Student: The target is a DUF3889 domain-containing protein from an unclassified Paenibacillus, possibly just one domain of it: MYTLLDYKYIGKSNVAPGVVQQQFRFWVKKDGAEFPLIVSIRYDPVTEKVFTILMEQENRGTLRIL

The starting nanobody, numbered sequentially along its chain, is: QVQLVESGGGLVQAGGSLRLSCAVSGRTDGIIFMGWFRQAPGKEREFVATINRLLPFALYADSVKGRFTISRDTAKNMVFLQMNSLKIEDTALYYCAVRRLNDDPSISSRFGYQYWGQGTQVTVSS

Predicted complex (target, then binder):
Amino acid sequence: MYTLLDYKYIGKSNVAPGVVQQQFRFWVKKDGAEFPLIVSIRYDPVTEKVFTILMEQENRGTLRIL
Amino acid sequence: QVQLVESGGGLVQAGGSLRLSCAVSGRTDGIIFMGWFRQAPGKEREFVATINRLLPFALYADSVKGRFTISRDTAKNMVFLQMNSLKIEDTALYYCAVRRLNDDPSISSRFGYQYWGQGTQVTVSS
Repeated sequence: MYTLLDYKYIGKSNVAPGVVQQQFRFWVKKDGAEFPLIVSIRYDPVTEKVFTILMEQENRGTLRIL
Repeated sequence: QVQLVESGGGLVQAGGSLRLSCAVSGRTDGIIFMGWFRQAPGKEREFVATINRLLPFALYADSVKGRFTISRDTAKNMVFLQMNSLKIEDTALYYCAVRRLNDDPSISSRFGYQYWGQGTQVTVSS
């Protein structure tokens, strides 16, 4: 279970034709450790359909659920 | 537009439980975060919990960790807050809120939530 300590909307960028990415940084605590999670969301800006959500713990590999 | 309707509030004794529900309707494509906030009289609105619409990833305020559980039903566009071991200090007006991706972040919200319900009252008595 994660405790939220802080939040930052990083921004929005075009990553390919018809694909926009928004990124969020959550500063979290789990099992006594505090670390950032970067959440990246890629979506179609016309239809608002989400293609991919990428979640990455700092100092760890990328975690992806799709 | 997005509409949010909370329900499930009420009066409960300390140590008791309540389950809040939020029905989300309207332009639900593009919603990525759904959350619960609360405001007690004379205090600033505070974060309680948030869940990603698509991932089973939830974040909690430290004050509710281990007692509250946020969950969702994506097919029905609902979000829930199971509140166990309620304390007098949990008394507040509880708001459901969501963030959609396609617009600018809300300037009034630390988490960029743009759409808010009217709230449901939770009162915990001794």

Where do they meet?

Tutor: Mostly on the target's strands, over hydrophobic residues such as L4, F24, F26, I41 and M55. Nearby lie the target's polar Q22 and a loop carrying the acidic E48. All structures here are predicted, and every verdict on binding is computed from them rather than measured.

Student: What does F57L/R100P do to the nanobody?

Tutor: Computed binding goes down. F57 in CDR2 rests against target Y2, L37 and M55, while R100 in CDR3 forms a salt bridge with target E48. Proline removes that charge and constrains the backbone, but the candidate has no reliable pose to show which mutation matters.

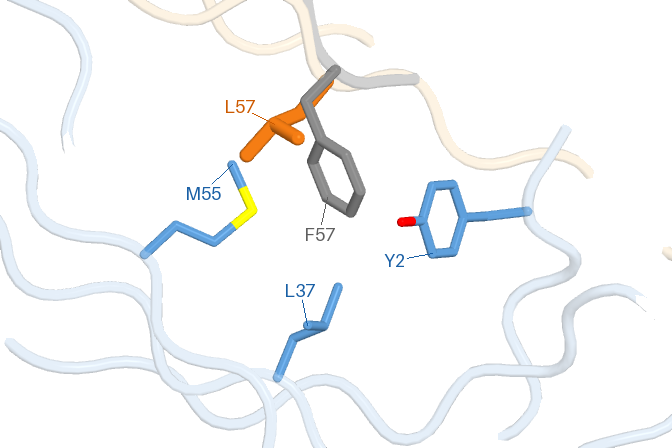
F57L overlaid on the earlier pose near target Y2, L37 and M55, with the old side chain gray, the new one orange and target residues blue. Dashes in these pictures mark polar contacts in a single prediction; a bond that most other predictions lack is treated as absent in the text.

Student: What about R27S/R110A?

Tutor: It comes out behind in the prediction. R27 in CDR1 pairs with target E48, and R110 in CDR3 with target D6. Neither replacement can form a salt bridge, a plausible cost, though the new binding arrangement is uncertain.

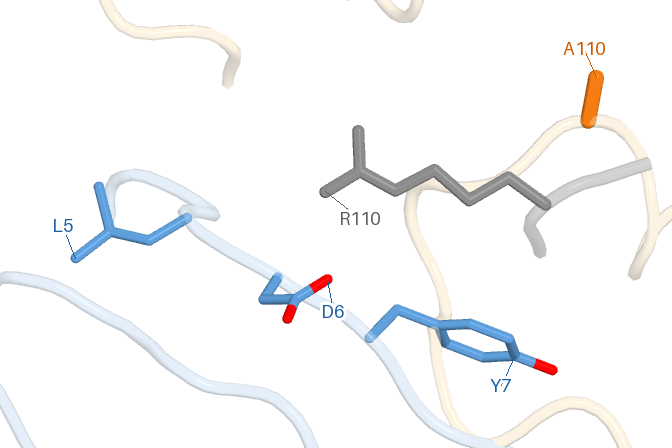
R110A overlaid on the earlier pose near target L5, D6 and Y7.

Student: And D29S/L59Y?

Tutor: The pair is expected to hurt. D29 in CDR1 only grazes target T47 and E48, whereas L59 in CDR2 nestles against target Y2, L4 and F26. Tyrosine may fit poorly there, but no dependable pose confirms it.

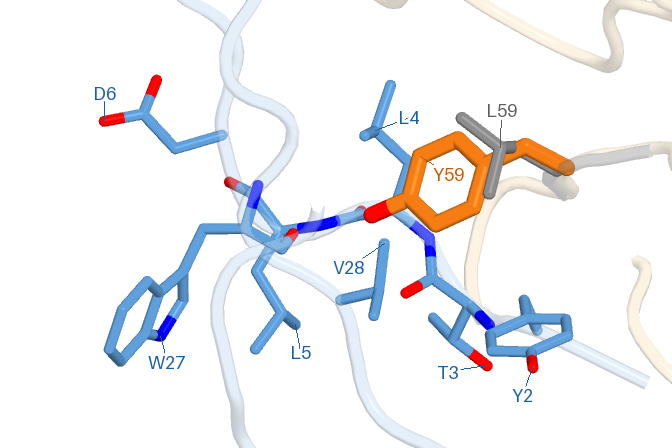
L59Y overlaid on the earlier pose near target Y2, L4 and W27.

Student: How does L59Q/P105V/F111I fare?

Tutor: Computed binding falls, and the pose is unresolved. Glutamine puts a polar group at L59's hydrophobic contact. In CDR3, P105 lies against target Y9, and F111 against target L4 and Y7, with a backbone hydrogen bond to the latter. Three contact residues change together, so none can be singled out.

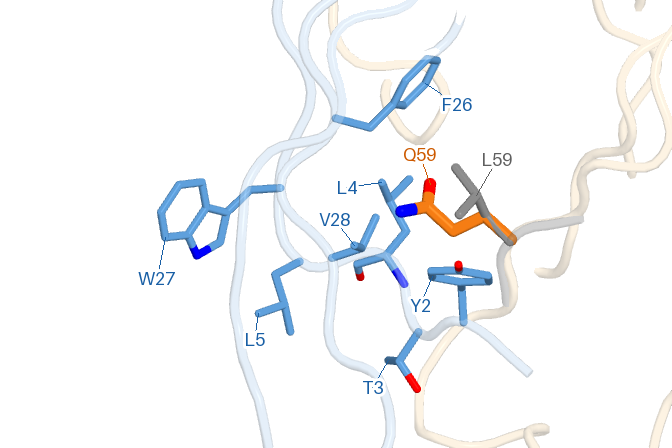
L59Q overlaid on the earlier pose near target Y2, L4 and F26.

Student: What happens with F57V/I107L?

Tutor: Computed binding goes up, making this the best design so far. The smaller V57 touches target L4 instead of Y2, L37 and M55. In CDR3, L107 reaches target Y9, where isoleucine has no steady contact. The pose shifts too: binder I32 and L54 gain target F24 while losing I41 and V50, respectively, and binder N52 meets target F26. The benefit may come from this overall repacking.

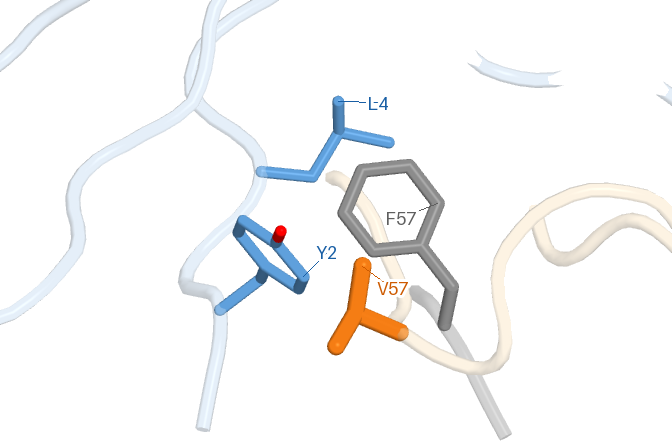
F57V near target Y2 and L4, with the old binder overlaid on the new pose.

Student: Building on that, what about L59Y/R99H/L101R?

Tutor: It comes out far behind in the prediction, with no trustworthy pose. L59 now lies along target residues L4 to Y7. In CDR3, R99 touches target Y9 and F24 and hydrogen-bonds to Q22, while L101 sits against target I41 and Y43. Histidine shortens the reach at 99, and arginine brings charge to a hydrophobic contact at 101; either could contribute.

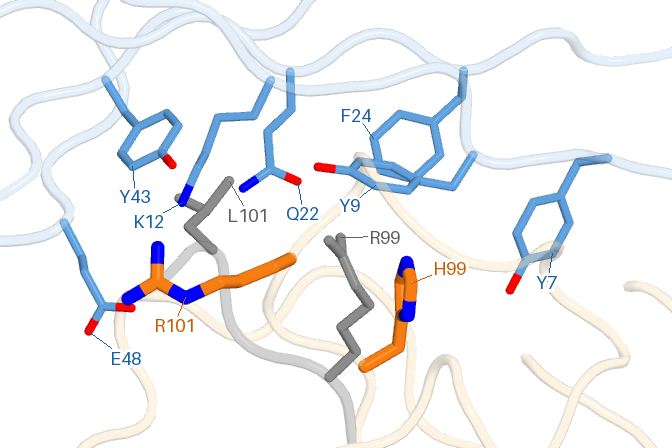
L101R and R99H overlaid on the earlier pose near target Q22, F24 and Y43.

Student: And I32N/A58I?

Tutor: Computed binding drops. In CDR1, I32's contact with target F24 gives way to an asparagine that just brushes Q22 and I41. In CDR2, A58 scarcely reaches target L4, whereas I58 touches target M1 and forms backbone hydrogen bonds with Y2 and L4. But the pose moves, and binder F33 and N52 lose contacts with target aromatics, which may outweigh those gains.

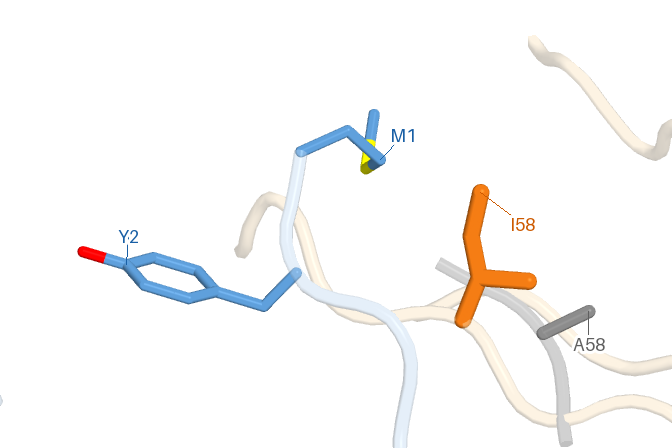
A58I beside target M1 and Y2.

Student: What does G30P/V57I do?

Tutor: It is expected to hurt. Position 30 in CDR1 skims target E48 either way. I57 adds target Y2 and F26 to valine's contact with L4, yet in the shifted pose binder I32 and F33 both lose target F24. Extra contacts at one position may be paid for elsewhere.

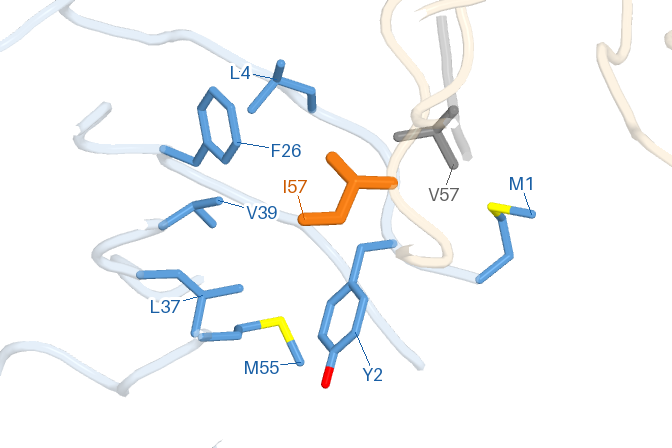
V57I among target Y2, L4 and F26.

Student: How about N52S/V57F/N102G?

Tutor: Computed binding goes down sharply. In CDR2, S52 loses asparagine's contact with target F26, which F57 picks up alongside L4. In CDR3, glycine gives up N102's hydrogen bonds to target E48 and the P45 backbone. The pose also changes, taking binder L54 off target F24, F26 and V39. Both polar and hydrophobic losses probably count.

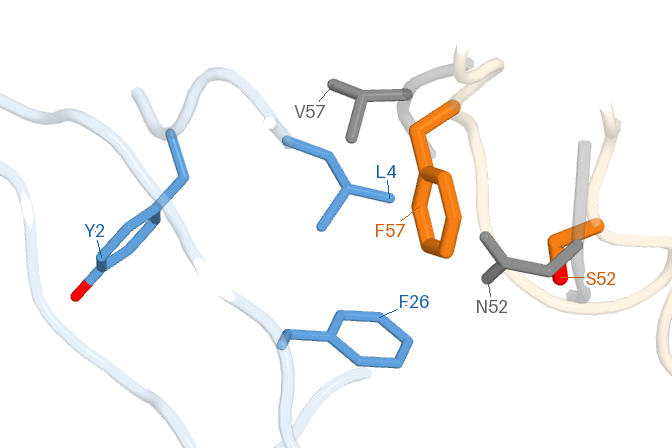
V57F and N52S near target Y2, L4 and F26.

Student: And G30K/F111W?

Tutor: This candidate falls far behind in the prediction. G30 hardly touches target E48, and F111 leans on target Y7. Lysine might seem suited to a nearby acid, but it sacrifices glycine's flexibility, and tryptophan needs more room than phenylalanine. Without a reliable pose, the cause stays open.

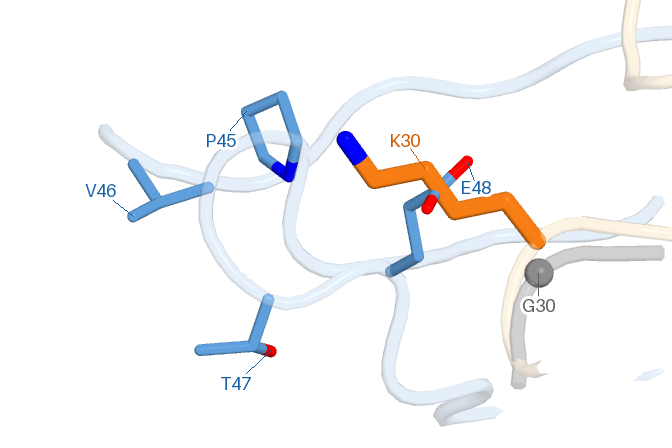
G30K overlaid on the earlier pose near target P45, T47 and E48.

Student: What about I32N/L55V/A58I?

Tutor: It comes out ahead in the prediction and becomes the best design so far. N32 trades isoleucine's contact with target F24 for a hydrogen bond to Q22. In CDR2, V55 touches target V39 and M55, where leucine touches F26 and M55. I58 again meets target M1 and bonds to the Y2 and L4 backbone, and binder P56 adds a backbone bond to target Y2.

Since I32N/A58I alone loses on the same parent, L55V makes the difference in this combination. The shorter side chain may let the loop settle against the target's strand, although the shift costs some aromatic contacts.

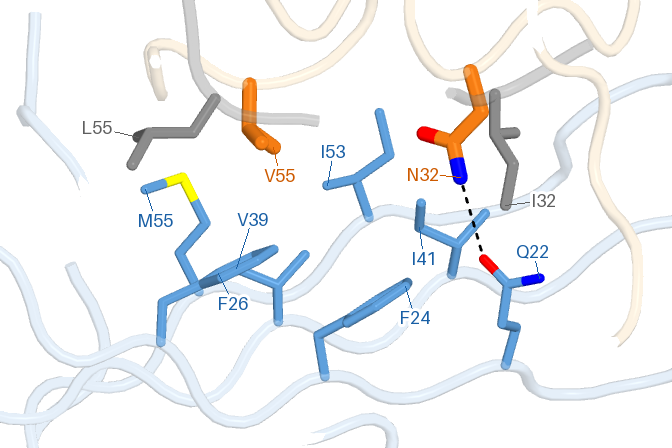
L55V and I32N near target Q22, F26, V39 and M55.

Student: From there, what does R100Y/N102F do?

Tutor: Computed binding plunges. Y100 only grazes target E48, so arginine's salt bridge is gone. F102 lies against target Y43 and E48 but lacks N102's backbone bond to Q22, and binder L101 loses its packing with target Y43. Aromatic bulk seems a poor substitute for these polar links.

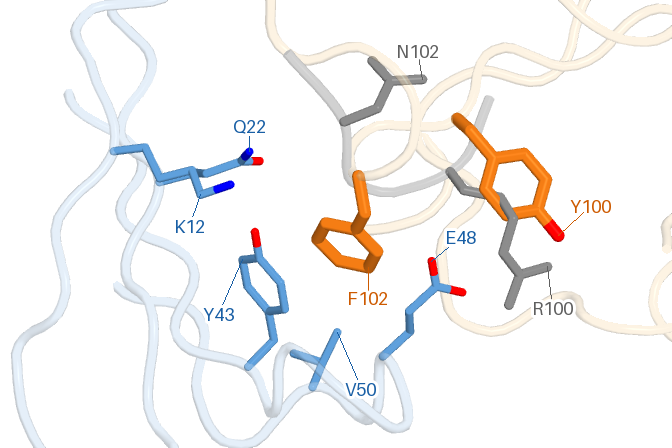
N102F and R100Y near target Q22, Y43 and E48.

Student: And R99F/R100Y?

Tutor: That is expected to hurt badly, and no convincing pose emerges. R99 makes only glancing contact with target F24 at this stage, but R100 pairs with target E48. Losing that bridge is a suspect shared with the previous candidate, though R100Y never appears alone.

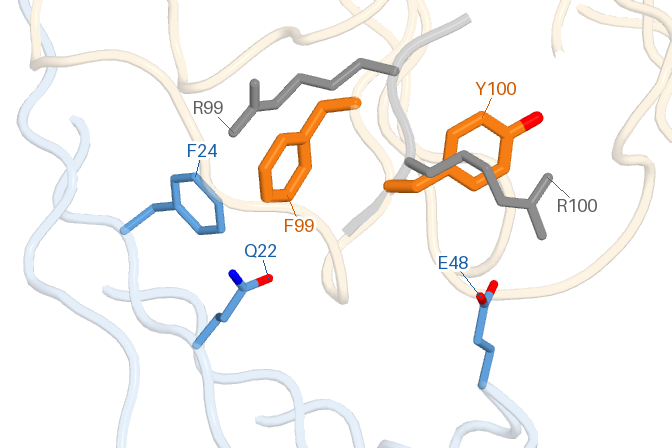
R99F and R100Y near target Q22, F24 and E48.

Student: How does R99K/Q114G fare?

Tutor: Computed binding rises, so this is now the best design so far. K99 loses arginine's faint touch on target F24, and position 114, also in CDR3, has no steady contact before or after. Those contacts don't explain the gain. However, binder L101 gains backbone hydrogen bonds to target Y43 and E48, and N102 gains one to E48, suggesting an indirect effect on the loop's shape.

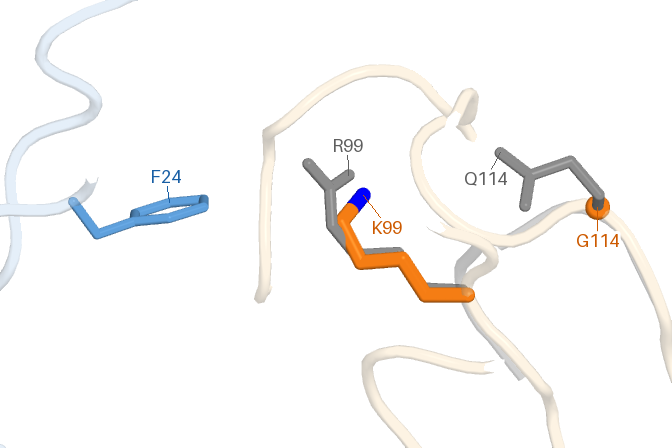
R99K and Q114G, with target F24.

Student: What happens if that design takes L59V/L101Q?

Tutor: It lands far behind in the prediction, with an uncertain pose. L59 rests on target L4 and Y7, and valine has less reach. L101 lies against target I41 and Y43 while its backbone bonds to Q22, Y43 and E48. Glutamine could make those backbone bonds in principle, but is less suited to the hydrophobic contact.

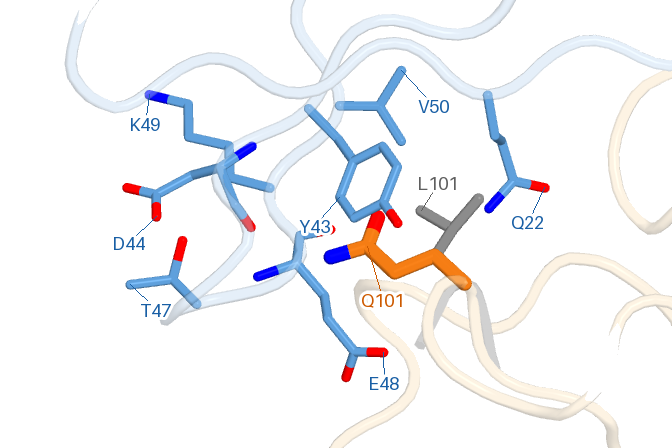
L101Q overlaid on the earlier pose near target Q22, Y43 and E48.

Student: And I58F/L59F?

Tutor: Computed binding goes down. F58 keeps the backbone bonds and spreads from target M1 onto Y2 and T3, while F59 touches target L4 and Y7 just as leucine does. The contacts offer no clear reason for the decline.

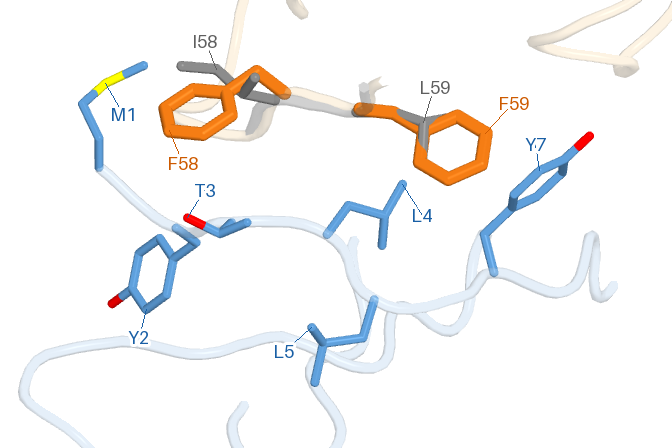
I58F and L59F along target M1, Y2, T3, L4 and Y7.

Student: What about I58Y/L101W?

Tutor: It is expected to hurt a great deal. Y58 keeps isoleucine's contacts and adds packing on target Y2 and T3, plus a hydrogen bond to T3. W101 still touches target I41 and Y43, but of its backbone bonds only the one to Q22 survives, and binder N102 loses its backbone bond to target E48. The large ring may displace the loop.

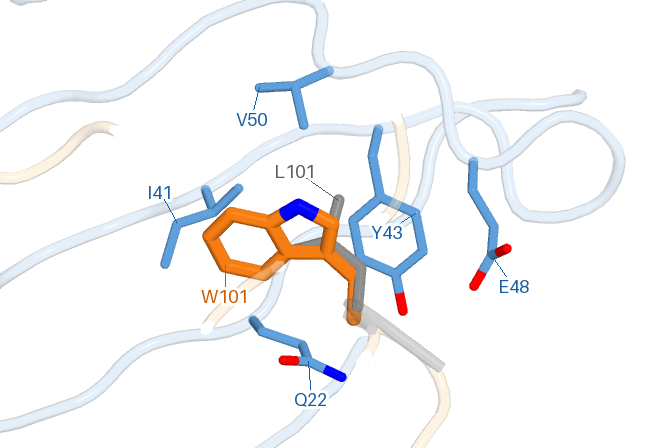
L101W near target Q22, I41, Y43 and E48.

Student: Which design is best overall?

Tutor: The one carrying I32N/L55V/F57V/A58I/R99K/I107L/Q114G. It comes out far ahead of the start in the prediction, with a confidently modelled interface: QVQLVESGGGLVQAGGSLRLSCAVSGRTDGINFMGWFRQAPGKEREFVATINRLVPVILYADSVKGRFTISRDTAKNMVFLQMNSLKIEDTALYYCAVKRLNDDPSLSSRFGYGYWGQGTQVTVSS

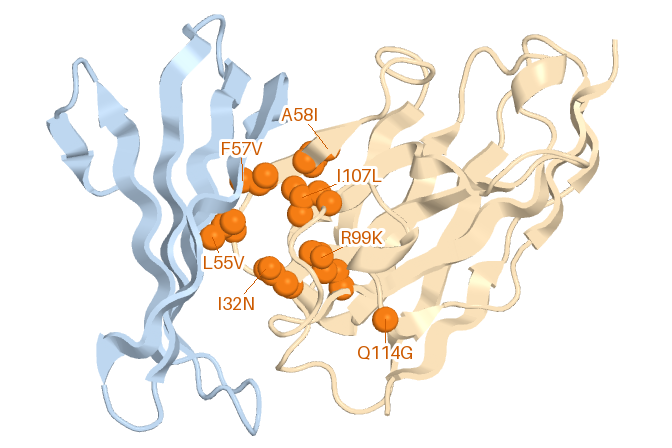
The final complex, with the target pale blue, the binder pale orange and side chains that differ from the start as orange spheres.

Student: So what does this target want from a binder?

Tutor: The predictions favor two anchors. In CDR2, binder P56 and I58 pair with the backbone of target Y2 and L4, while modest aliphatic side chains, L54, V55, V57 and L59, cover the hydrophobic strands. In CDR3, they favor a positive R100 facing target E48, a leucine at 101 against target I41 and Y43, and a polar N102 bonding to target Y43, P45 and E48. Around these, binder N32 bonds to target Q22, P105 touches target Y9, and L107 lies on target Y7 and F24.

The predictions disfavor replacing binder L59, R100, L101 or N102, and putting aromatic rings at 58 or 59. Those mutations always come with others, so individual blame is uncertain. Overall, they favor compact side chains that leave the backbone hydrogen bonds intact over bulkier ones that merely touch more of the target.